A protein surface made largely of loops poses an awkward chemical problem. Its exposed backbone and charged side chains are comfortable in water, and its oily groups lie scattered among them, so a binder has to cover the oily parts while replacing the hydrogen bonds it displaces. Here that surface belongs to a RelE/ParE family toxin from a type II toxin-antitoxin system of Thalassolituus, and the binder is an antibody Fv.

The target sequence: MNGFRVSNAAMNDLRGVAACTERTWGGQQRRDYLRRIDETFHFLANNPSLGSHCDYIAADLRKYPCGSHVIYYELDATGIFVVRVLHREMDVSAEIG

The starting antibody: VH: QVQLVESGPALVKPTQTLTLTCSFSGFSSSFSRMIVSWIRQPPGKALEWLALIGFNDRKHYSSSLKTRLTISKDTSKSQVVLTMTNMDPVDTATYYCARLILYNEGATPALDLWGRGTLVTVSS VL: QPVLTQPPSASGTPGQRVTISCSGSSSNLGINGVSWYQQVPGTAPKLLIYGSSVRPSGVPDRFSGSKSATSASLAISGLQSEDEADYYCAADGNSSDDPLVFGGGTKLTVL

Structure prediction before any mutation:
């Protein structure tokens, strides 16, 4: 069974995504976008090698785009471990490490 | 503005060790978090990636050259150093240092800032 | 060892549209994008396109990029004499040990 775990930092990222999306586009868009992110986590759990390598940041780190965000994750025994969910306009150097 | 300057130019003899330094200035973020790559280009030939040093001194080397290459950061001097052992005339090239930026968009590493390059000549 | 293949040369006349291809494996190019570099003879390379299709500030909008599962393309519309240069693609090397690989380069001649 392939699944995913979400880090505390990524949970905080998702809370920020939810708040921003709801404030800007309303509750229905928040629900739809968070569902899209969740579906992408499940997809990556079953296809963990599809994300691009980011080993120059951290060992076995990968990234995969989802909408206006990029999912950063590692592989683990259960599937994937989601490390961060960052908006594509953010400075990655400032946010990871 | 961020600037990169390679040391040199250099003239080395076959079998000697080449040491190149890339000096950084004008940066606003931590130097230790800069990702830096070395690339070379023999006269009239294609670009060839050599080495990269990333976060927390994570090091990567071209698989064809990795036994000859060492890359390091000297944070106190804001420099990245490349060492290449056992130089041969075929290693004559312009050597570039470049900053790698990980743009979140598109998930592709990109070399957004290049030094002017330094000529290394290996004479027999 | 990953290989990015480019045509060694391309040509066009002023005002034409020219494309330059960059071919690689599907696991390399299908998810991972490419970056494109312009090198005017005697100068250092300059970033032209990243993320397969994004132009950094200062790059004219007549340069564009796209990708598919096994290839990427750089397009130059409205070709100008100053576009005569060597063009390189680069991508993730399809392994944790090779984070960056360059294509062989394409010499573009403006006729």
């Amino acid at each position: 069974m392939n699944g995913f775990r979400v880090s505390n930092a990524a949970m905080n990222d998702l809370r920020g995504v939810a708040a921003c999306t709801e404030r800007t586009w309303g509750g229905q868009q928040r629900r739809d976008y968070l569902r899209r992110i969740d579906e992408t986590f499940h997809f990556l759990a079953n296809n963990p090698s599809l994300g691009s390598h980011c080993d120059y940041i951290a060992a076995d780190l990968r990234k995969y785009p989802c909408g206006s965000h990029v999912i950063y994750y590692e592989l683990d025994a259960t599937g994937i471990f989601v490390v961060r969910v960052l908006h594509r306009e953010m400075d990655v150097s400032a946010e990871i490490g | 503005q961020v600037q990169l300057v390679e040391s040199g130019p250099a003239l080395v003899k076959p079998t000697q060790t080449l040491t190149l330094t890339c000096s950084f200035s004008g940066f606003s973020s931590s130097f230790s978090r800069m990702i830096v790559s070395w690339i070379r280009q023999p006269p009239g030939k294609a670009l060839e990636w050599l080495a990269l040093i990333g976060f927390n001194d994570r090091k990567h080397y071209s698989s064809s050259l990795k036994t000859r290459l060492t890359i390091s950061k000297d944070t106190s001097k804001s420099q990245v150093v490349l060492t290449m052992t056992n130089m041969d005339p075929v290693d004559t090239a312009t050597y570039y240092c470049a900053r790698l930026i990980l743009y979140n968009e598109g998930a592709t590493p990109a070399l957004d800032l290049w030094g002017r390059g330094t000529l290394v000549t290996v004479s027999s | 060892q990953p290989v990015l293949t480019q045509p060694p040369s391309a040509s066009g006349t002023p005002g034409q549209r020219v494309t330059i291809s960059c071919s690689g494996s599907s696991s390399n190019l299908g998810i991972n994008g490419v970056s494109w570099y312009q090198q005017v003879p005697g100068t250092a390379p300059k970033l032209l396109i990243y993320g397969s299709s994004v132009r950094p500030s200062g790059v004219p909008d007549r340069f564009s990029g796209s990708k598919s599962a096994t290839s990427a393309s750089l397009a130059i519309s409205g070709l100008q004499s100053e576009d005569e240069a060597d063009y390189y693609c680069a991508a993730d090397g399809n392994s944790s040990d090779d984070p960056l690989v360059f294509g062989g380069g394409t010499k573009l001649t403006v006729l």

Every structure and every effect on binding here is a computer prediction, with nothing measured. Positions are numbered sequentially along each chain, without an antibody numbering scheme. Each variant is compared with the parent sequence, meaning the best design so far.

The first variant changes R to K at position 33 and P to R at position 109, in heavy CDR-H1 and CDR-H3. The starting antibody has no dependable placement on the target, so its residues have no contacts we can assign. The variant ranks worse, and its placement is uncertain too. Lysine keeps the charge at 33, while arginine replaces a rigid proline with a flexible cation.

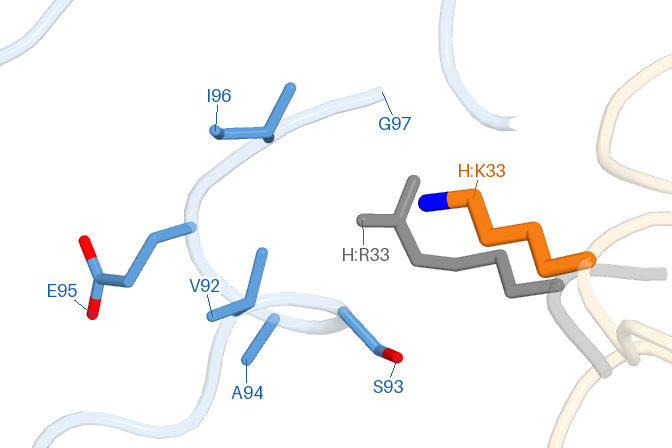
Heavy R to K at position 33 near target S93, I96 and G97, with the old side chain gray, the new one orange and target residues blue. These views use one predicted model apiece and draw its polar contacts as dashes; the text follows the consensus of the predictions, so the two can differ.

Next come N to Y at heavy position 104, in CDR-H3, and S to G at light position 96, in CDR-L3. Both replace small polar residues without known partners. The pair is expected to hurt. An added aromatic ring and a looser light-chain loop do not settle the antibody on the target.

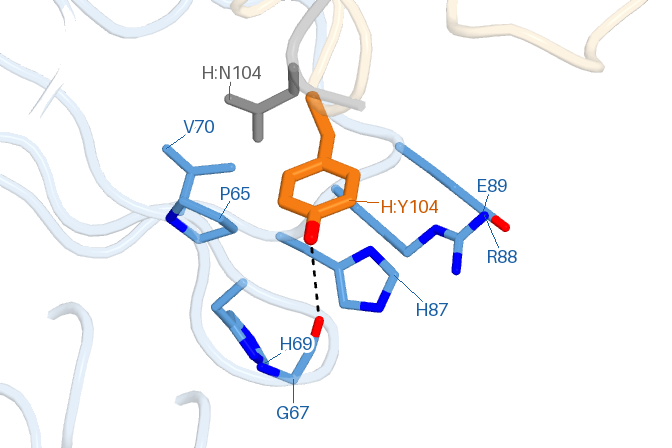
Heavy N to Y at position 104, with target V70, H87 and R88.

An acidic set follows: R to E at heavy position 33, T to D at heavy position 108 and S to D at light position 96. This variant ranks lower. The loops become considerably more negative, but no reliable interface appears that could show what those charges meet.

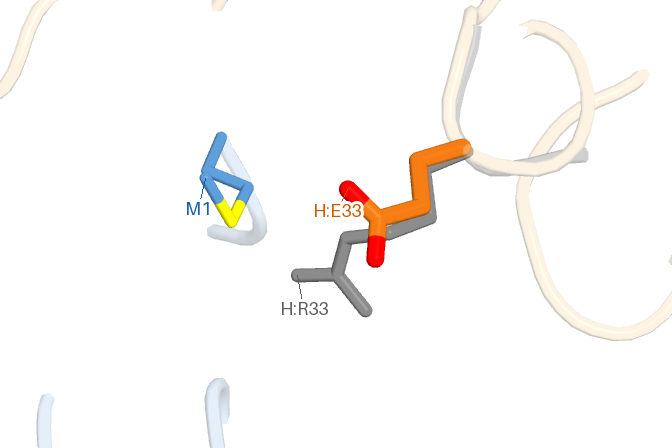
Heavy R to E at position 33 near target M1, with the old binder superimposed on the new pose.

Another variant combines R to Y at heavy position 58, in CDR-H2, with N to G at light position 32 and D to H at light position 92. It ranks worse than the parent sequence. It gives up two charges and an amide, and the complex remains unresolved.

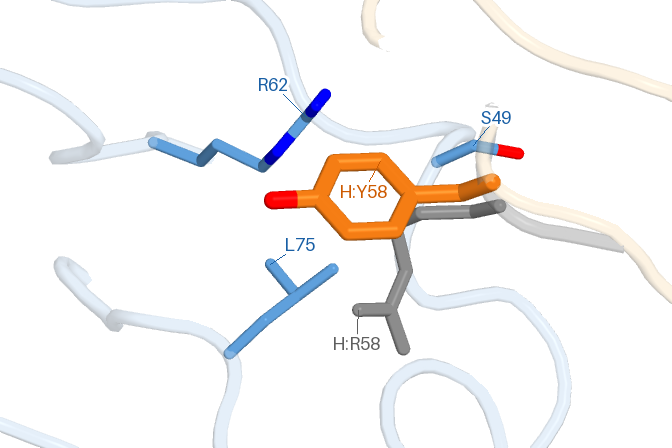
Heavy R to Y at position 58 near target S49, R62 and L75, with the old binder superimposed on the new pose.

Now L to E at heavy position 100, near the base of CDR-H3, joins S to D at light position 96. The ranking falls, again without a clear pose. Burying a carboxylate in place of leucine is generally costly, though no contacts show whether that happens here.

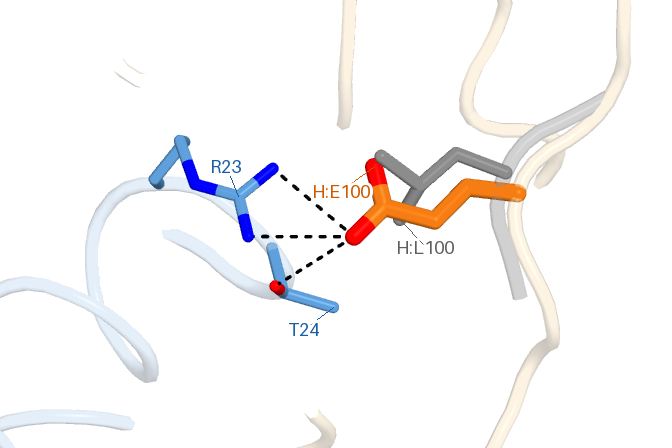
Heavy L to E at position 100 near target R23 and T24, with the old binder superimposed on the new pose.

The opposite charge, L to R at heavy position 100, comes with N to D at heavy position 104 and S to E at light position 95. These mutations are expected to hurt, and the placement stays doubtful. Neither charge at 100 has helped, although each arrives with other changes.

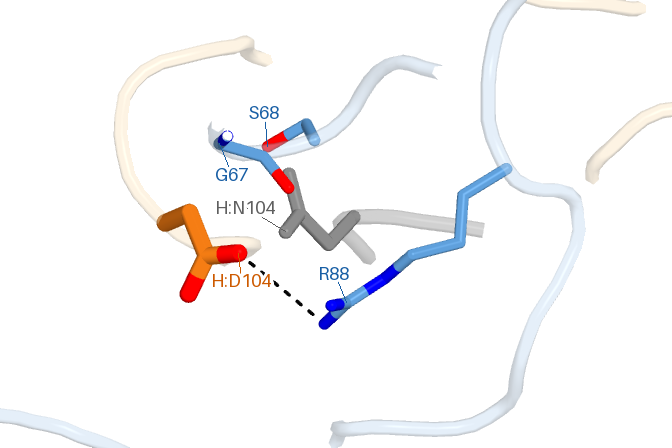
Heavy N to D at position 104 near target G67, S68 and R88, with the old binder superimposed on the new pose.

G to W at heavy position 54 and P to M at light position 99 replace two residues that strongly influence loop shape. The result ranks lower. The extra hydrophobic bulk finds no convincing place on the target.

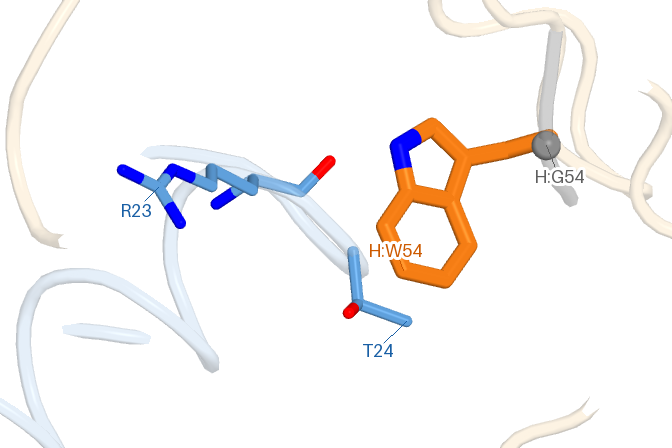
Heavy G to W at position 54 near target R23 and T24, with the old binder superimposed on the new pose.

R to K at heavy position 33 returns, with N to S at heavy position 104 and D to A at light position 92. This combination ranks worse. All three side chains shrink and offer fewer ways to hydrogen bond, but with no trustworthy pose the cause stays open.

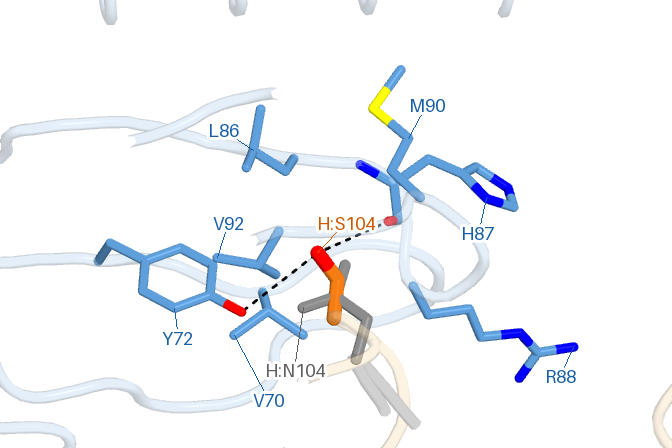
Heavy N to S at position 104, with target V70, Y72, H87 and R88.

The next variant changes H to F at heavy position 60, S to N at light position 52 and S to R at light position 96, none of which has an assignable contact beforehand. It ranks far higher and becomes the parent sequence, carrying all three mutations forward.

A defined interface now appears. Heavy F60 lies against target D55 and Y56. Light R96 rests on target H53 and D55 and forms salt bridges with D55 and D60, while light N52 makes no lasting contact. A plausible reading is that phenylalanine helps cover the target's tyrosine while arginine pairs with the acids of the same loop, though their shares cannot be separated.

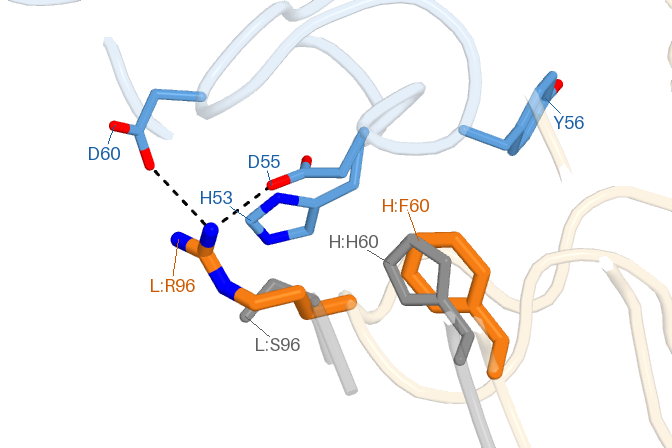
Light S to R at position 96 and heavy H to F at position 60, with target H53, D55, Y56 and D60.

On this new parent, the heavy chain takes R to L at position 33 and F to Y at position 55. R33 hydrogen bonds to the backbone of target S93, I96 and G97. F55 sits against target I57, S93 and G97 and shares a backbone hydrogen bond with Y56. The variant ranks far worse, and the pose becomes unreliable. Leucine's side chain cannot donate hydrogen bonds, which probably frees the target's tail, and the tyrosine hydroxyl may also fit poorly.

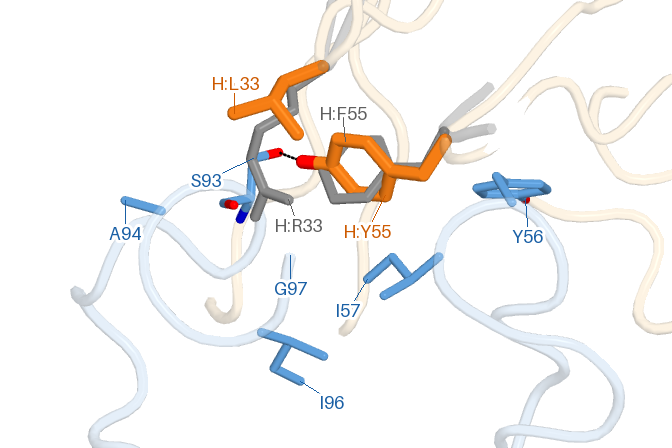
Heavy F to Y at position 55 and R to L at position 33, with target Y56, I57, S93, I96 and G97.

G to R at heavy position 54 is paired with P to R at light position 99. The glycine only grazes target Y56, and the proline leans on it. The pair is expected to hurt badly, and no clear placement survives. Two long cations may crowd the space around that ring or distort the loops that enclose it.

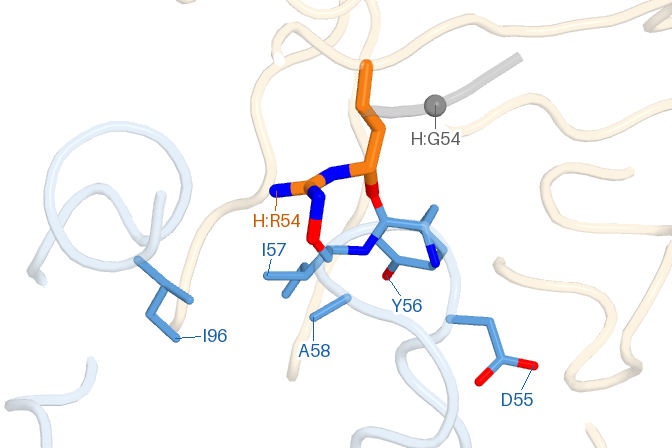
Heavy G to R at position 54, with target D55, Y56 and I57.

Another set is E to D at heavy position 105, S to E at light position 95 and R to S at light position 96. Heavy E105 holds target R88 through packing, a salt bridge and a backbone hydrogen bond. Light S95 brushes target H53, and light R96 pairs with target D55 and D60. The variant ranks far lower.

The shorter heavy D105 keeps only the salt bridge. Light E95 meets target S49, and light S96 makes a backbone hydrogen bond to target H53 but loses the charge pairs. Contacts shift elsewhere too: light D92 gains target S52 and H53, and heavy L102 trades target K63 for I57, while heavy N104 comes away from target V70 and V92. The new contacts apparently do not repay the lost ones, among which the arginine's salt bridges are likely important.

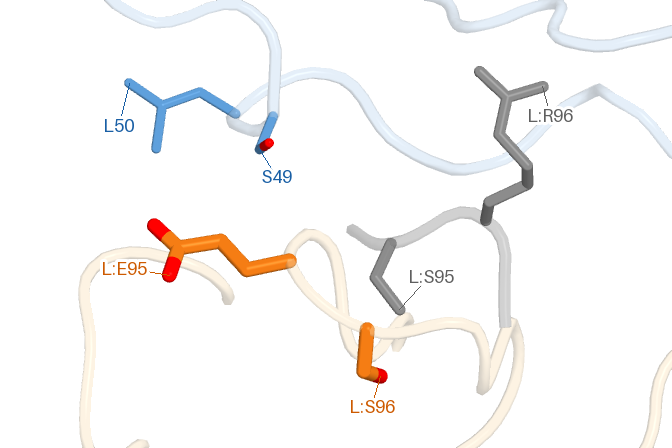
Light R to S at position 96 and S to E at position 95 near target S49 and L50, with the old binder superimposed on the new pose.

Next are G to L at heavy position 54, P to D at heavy position 109 and S to K at light position 95. The old residues make only glancing contacts, with target Y56, with Y56 and K63, and with H53, respectively. The ranking drops sharply and the pose dissolves. Such faint contacts explain little, so loop shape or crowding may be responsible. Tryptophan, arginine and leucine at 54 have each appeared in lower-ranking variants, consistent with a need for glycine.

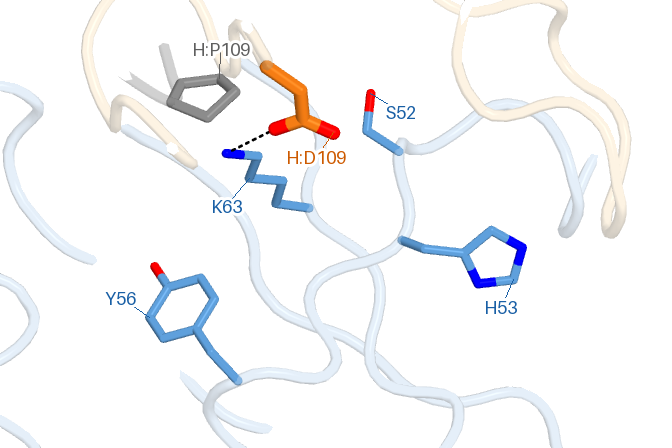
Heavy P to D at position 109, with target S52, H53, Y56 and K63.

N to D at heavy position 104 now comes with D to L at light position 92. Heavy N104 nestles among target V70, L86, H87, R88 and V92, hydrogen bonding to Y72 and the H87 backbone. Light D92 forms a salt bridge with target K63. This variant ranks far worse and has no dependable pose. Aspartate has nearly the shape of asparagine, but lacks its side-chain donor and would bring a charge into a partly oily site. Leucine, meanwhile, cannot pair with the lysine. Either loss could matter.

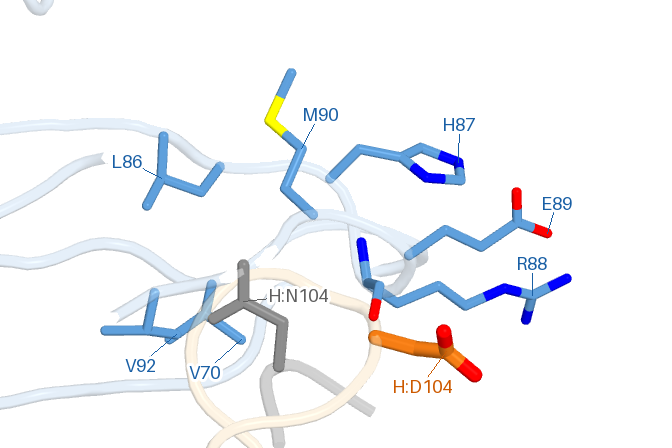
Heavy N to D at position 104 near target V70, L86, H87 and R88, with the variant superimposed on the earlier design's pose.

The following variant has L to R at heavy position 52 and R to K at light position 96. Heavy L52 presses on target Y56, and light R96 reaches target H53, D55 and D60. Together the mutations are expected to hurt greatly, leaving the placement uncertain. Lysine may span two acids less well than arginine's broad guanidinium group, but the new charge beside Y56 could equally account for the drop.

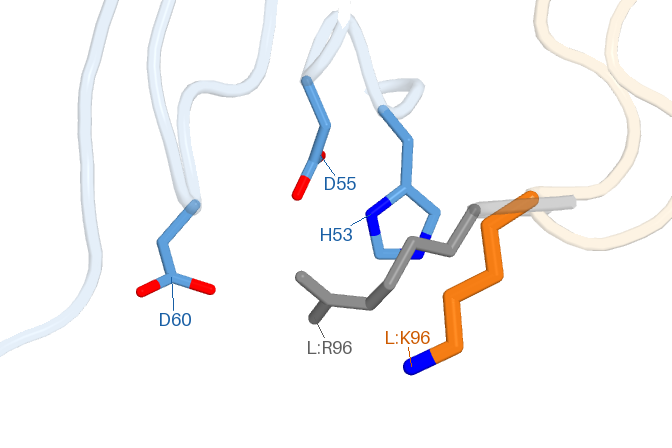
Light R to K at position 96 near target H53, D55 and D60, with the variant superimposed on the earlier design's pose.

I to V at heavy position 101 and L to I at light position 29 alter residues in CDR-H3 and CDR-L1 that have no persistent target contact. The variant ranks better, and both mutations enter the parent sequence. Neither new side chain steadily touches the target either. Elsewhere, heavy R58 gains a hydrogen bond to the target I57 backbone and light N94 meets target S52, while light P99 leaves target Y56. The benefit is probably indirect, through small adjustments in how the loops sit.

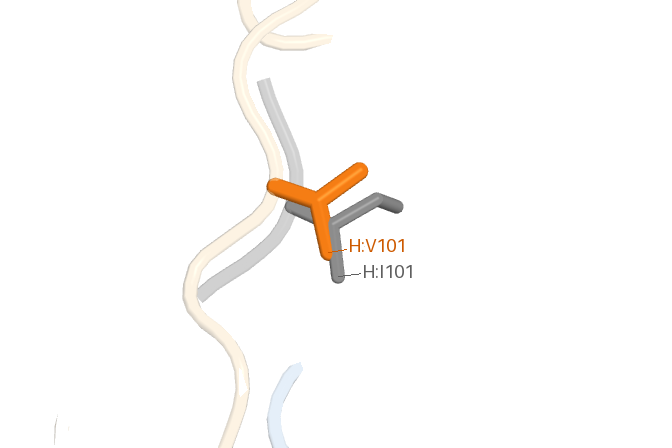
Heavy I to V at position 101, with no target residue near enough to be drawn.

The heavy chain then takes F to W at position 55, R to L at position 58 and L to M at position 102. F55 contacts target I57 and S93 and the Y56 backbone. R58 hydrogen bonds to the backbone of target D55 and I57 while lying on A58 and A59. L102 fits against target Y56, I57, K63 and V92. The variant ranks lower.

Heavy W55 keeps the old contacts and adds target I96. Heavy L58 keeps the packing but loses the hydrogen bonds, and heavy M102 gives up target I57 and V92 while gaining Y72. Light R96 also packs less against target D55. The lost backbone bonds and altered hydrophobic fit plausibly outweigh the tryptophan's extra reach.

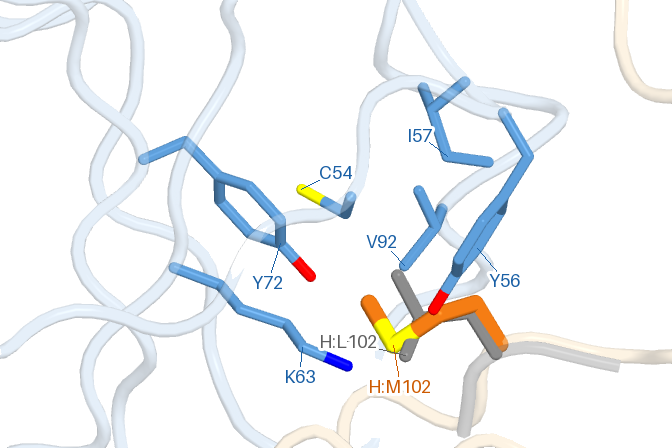
Heavy L to M at position 102, with target Y56, I57, K63, Y72 and V92.

The best design overall keeps heavy F60 and V101 together with light I29, N52 and R96. It ranks far better than the starting antibody, and its interface is predicted with confidence.

Its sequence: VH: QVQLVESGPALVKPTQTLTLTCSFSGFSSSFSRMIVSWIRQPPGKALEWLALIGFNDRKFYSSSLKTRLTISKDTSKSQVVLTMTNMDPVDTATYYCARLVLYNEGATPALDLWGRGTLVTVSS VL: QPVLTQPPSASGTPGQRVTISCSGSSSNIGINGVSWYQQVPGTAPKLLIYGNSVRPSGVPDRFSGSKSATSASLAISGLQSEDEADYYCAADGNSRDDPLVFGGGTKLTVL

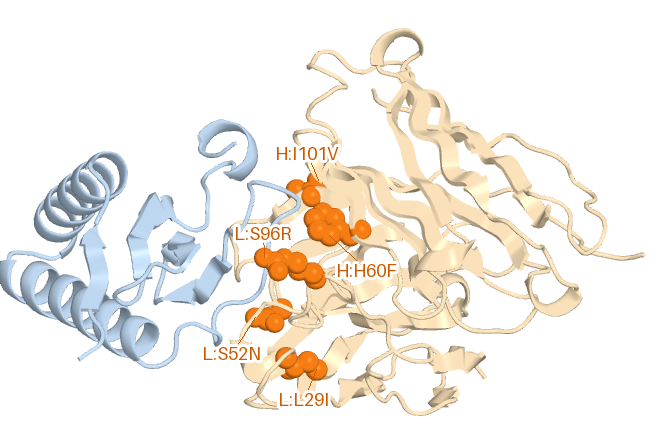
The whole final complex, with the target pale blue, the binder pale orange and side chains that differ from the start as orange spheres.

For this target, the predictions favor a hydrophobic enclosure around Y56, built from heavy I35, L52, F55, F60, L100 and L102, with charges matched around it. Light R96 pairs with target D55 and D60, light D92 with target K63, and heavy E105 with target R88. They also favor donors for exposed backbone: heavy R33 for the tail at target S93 and I96, heavy R58 for target D55 and I57, and the neutral amide of heavy N104 for target L86 and H87 as well as the Y72 side chain.

The modelled results argue against putting charges in the enclosure around target Y56, trading those donors or paired charges for oily side chains, and replacing heavy G54 or P109. Because the mutations come in groups, these are tendencies, without proof for any one position. Small hydrophobic changes that make no target contact are also worth exploring once the main contacts are in place.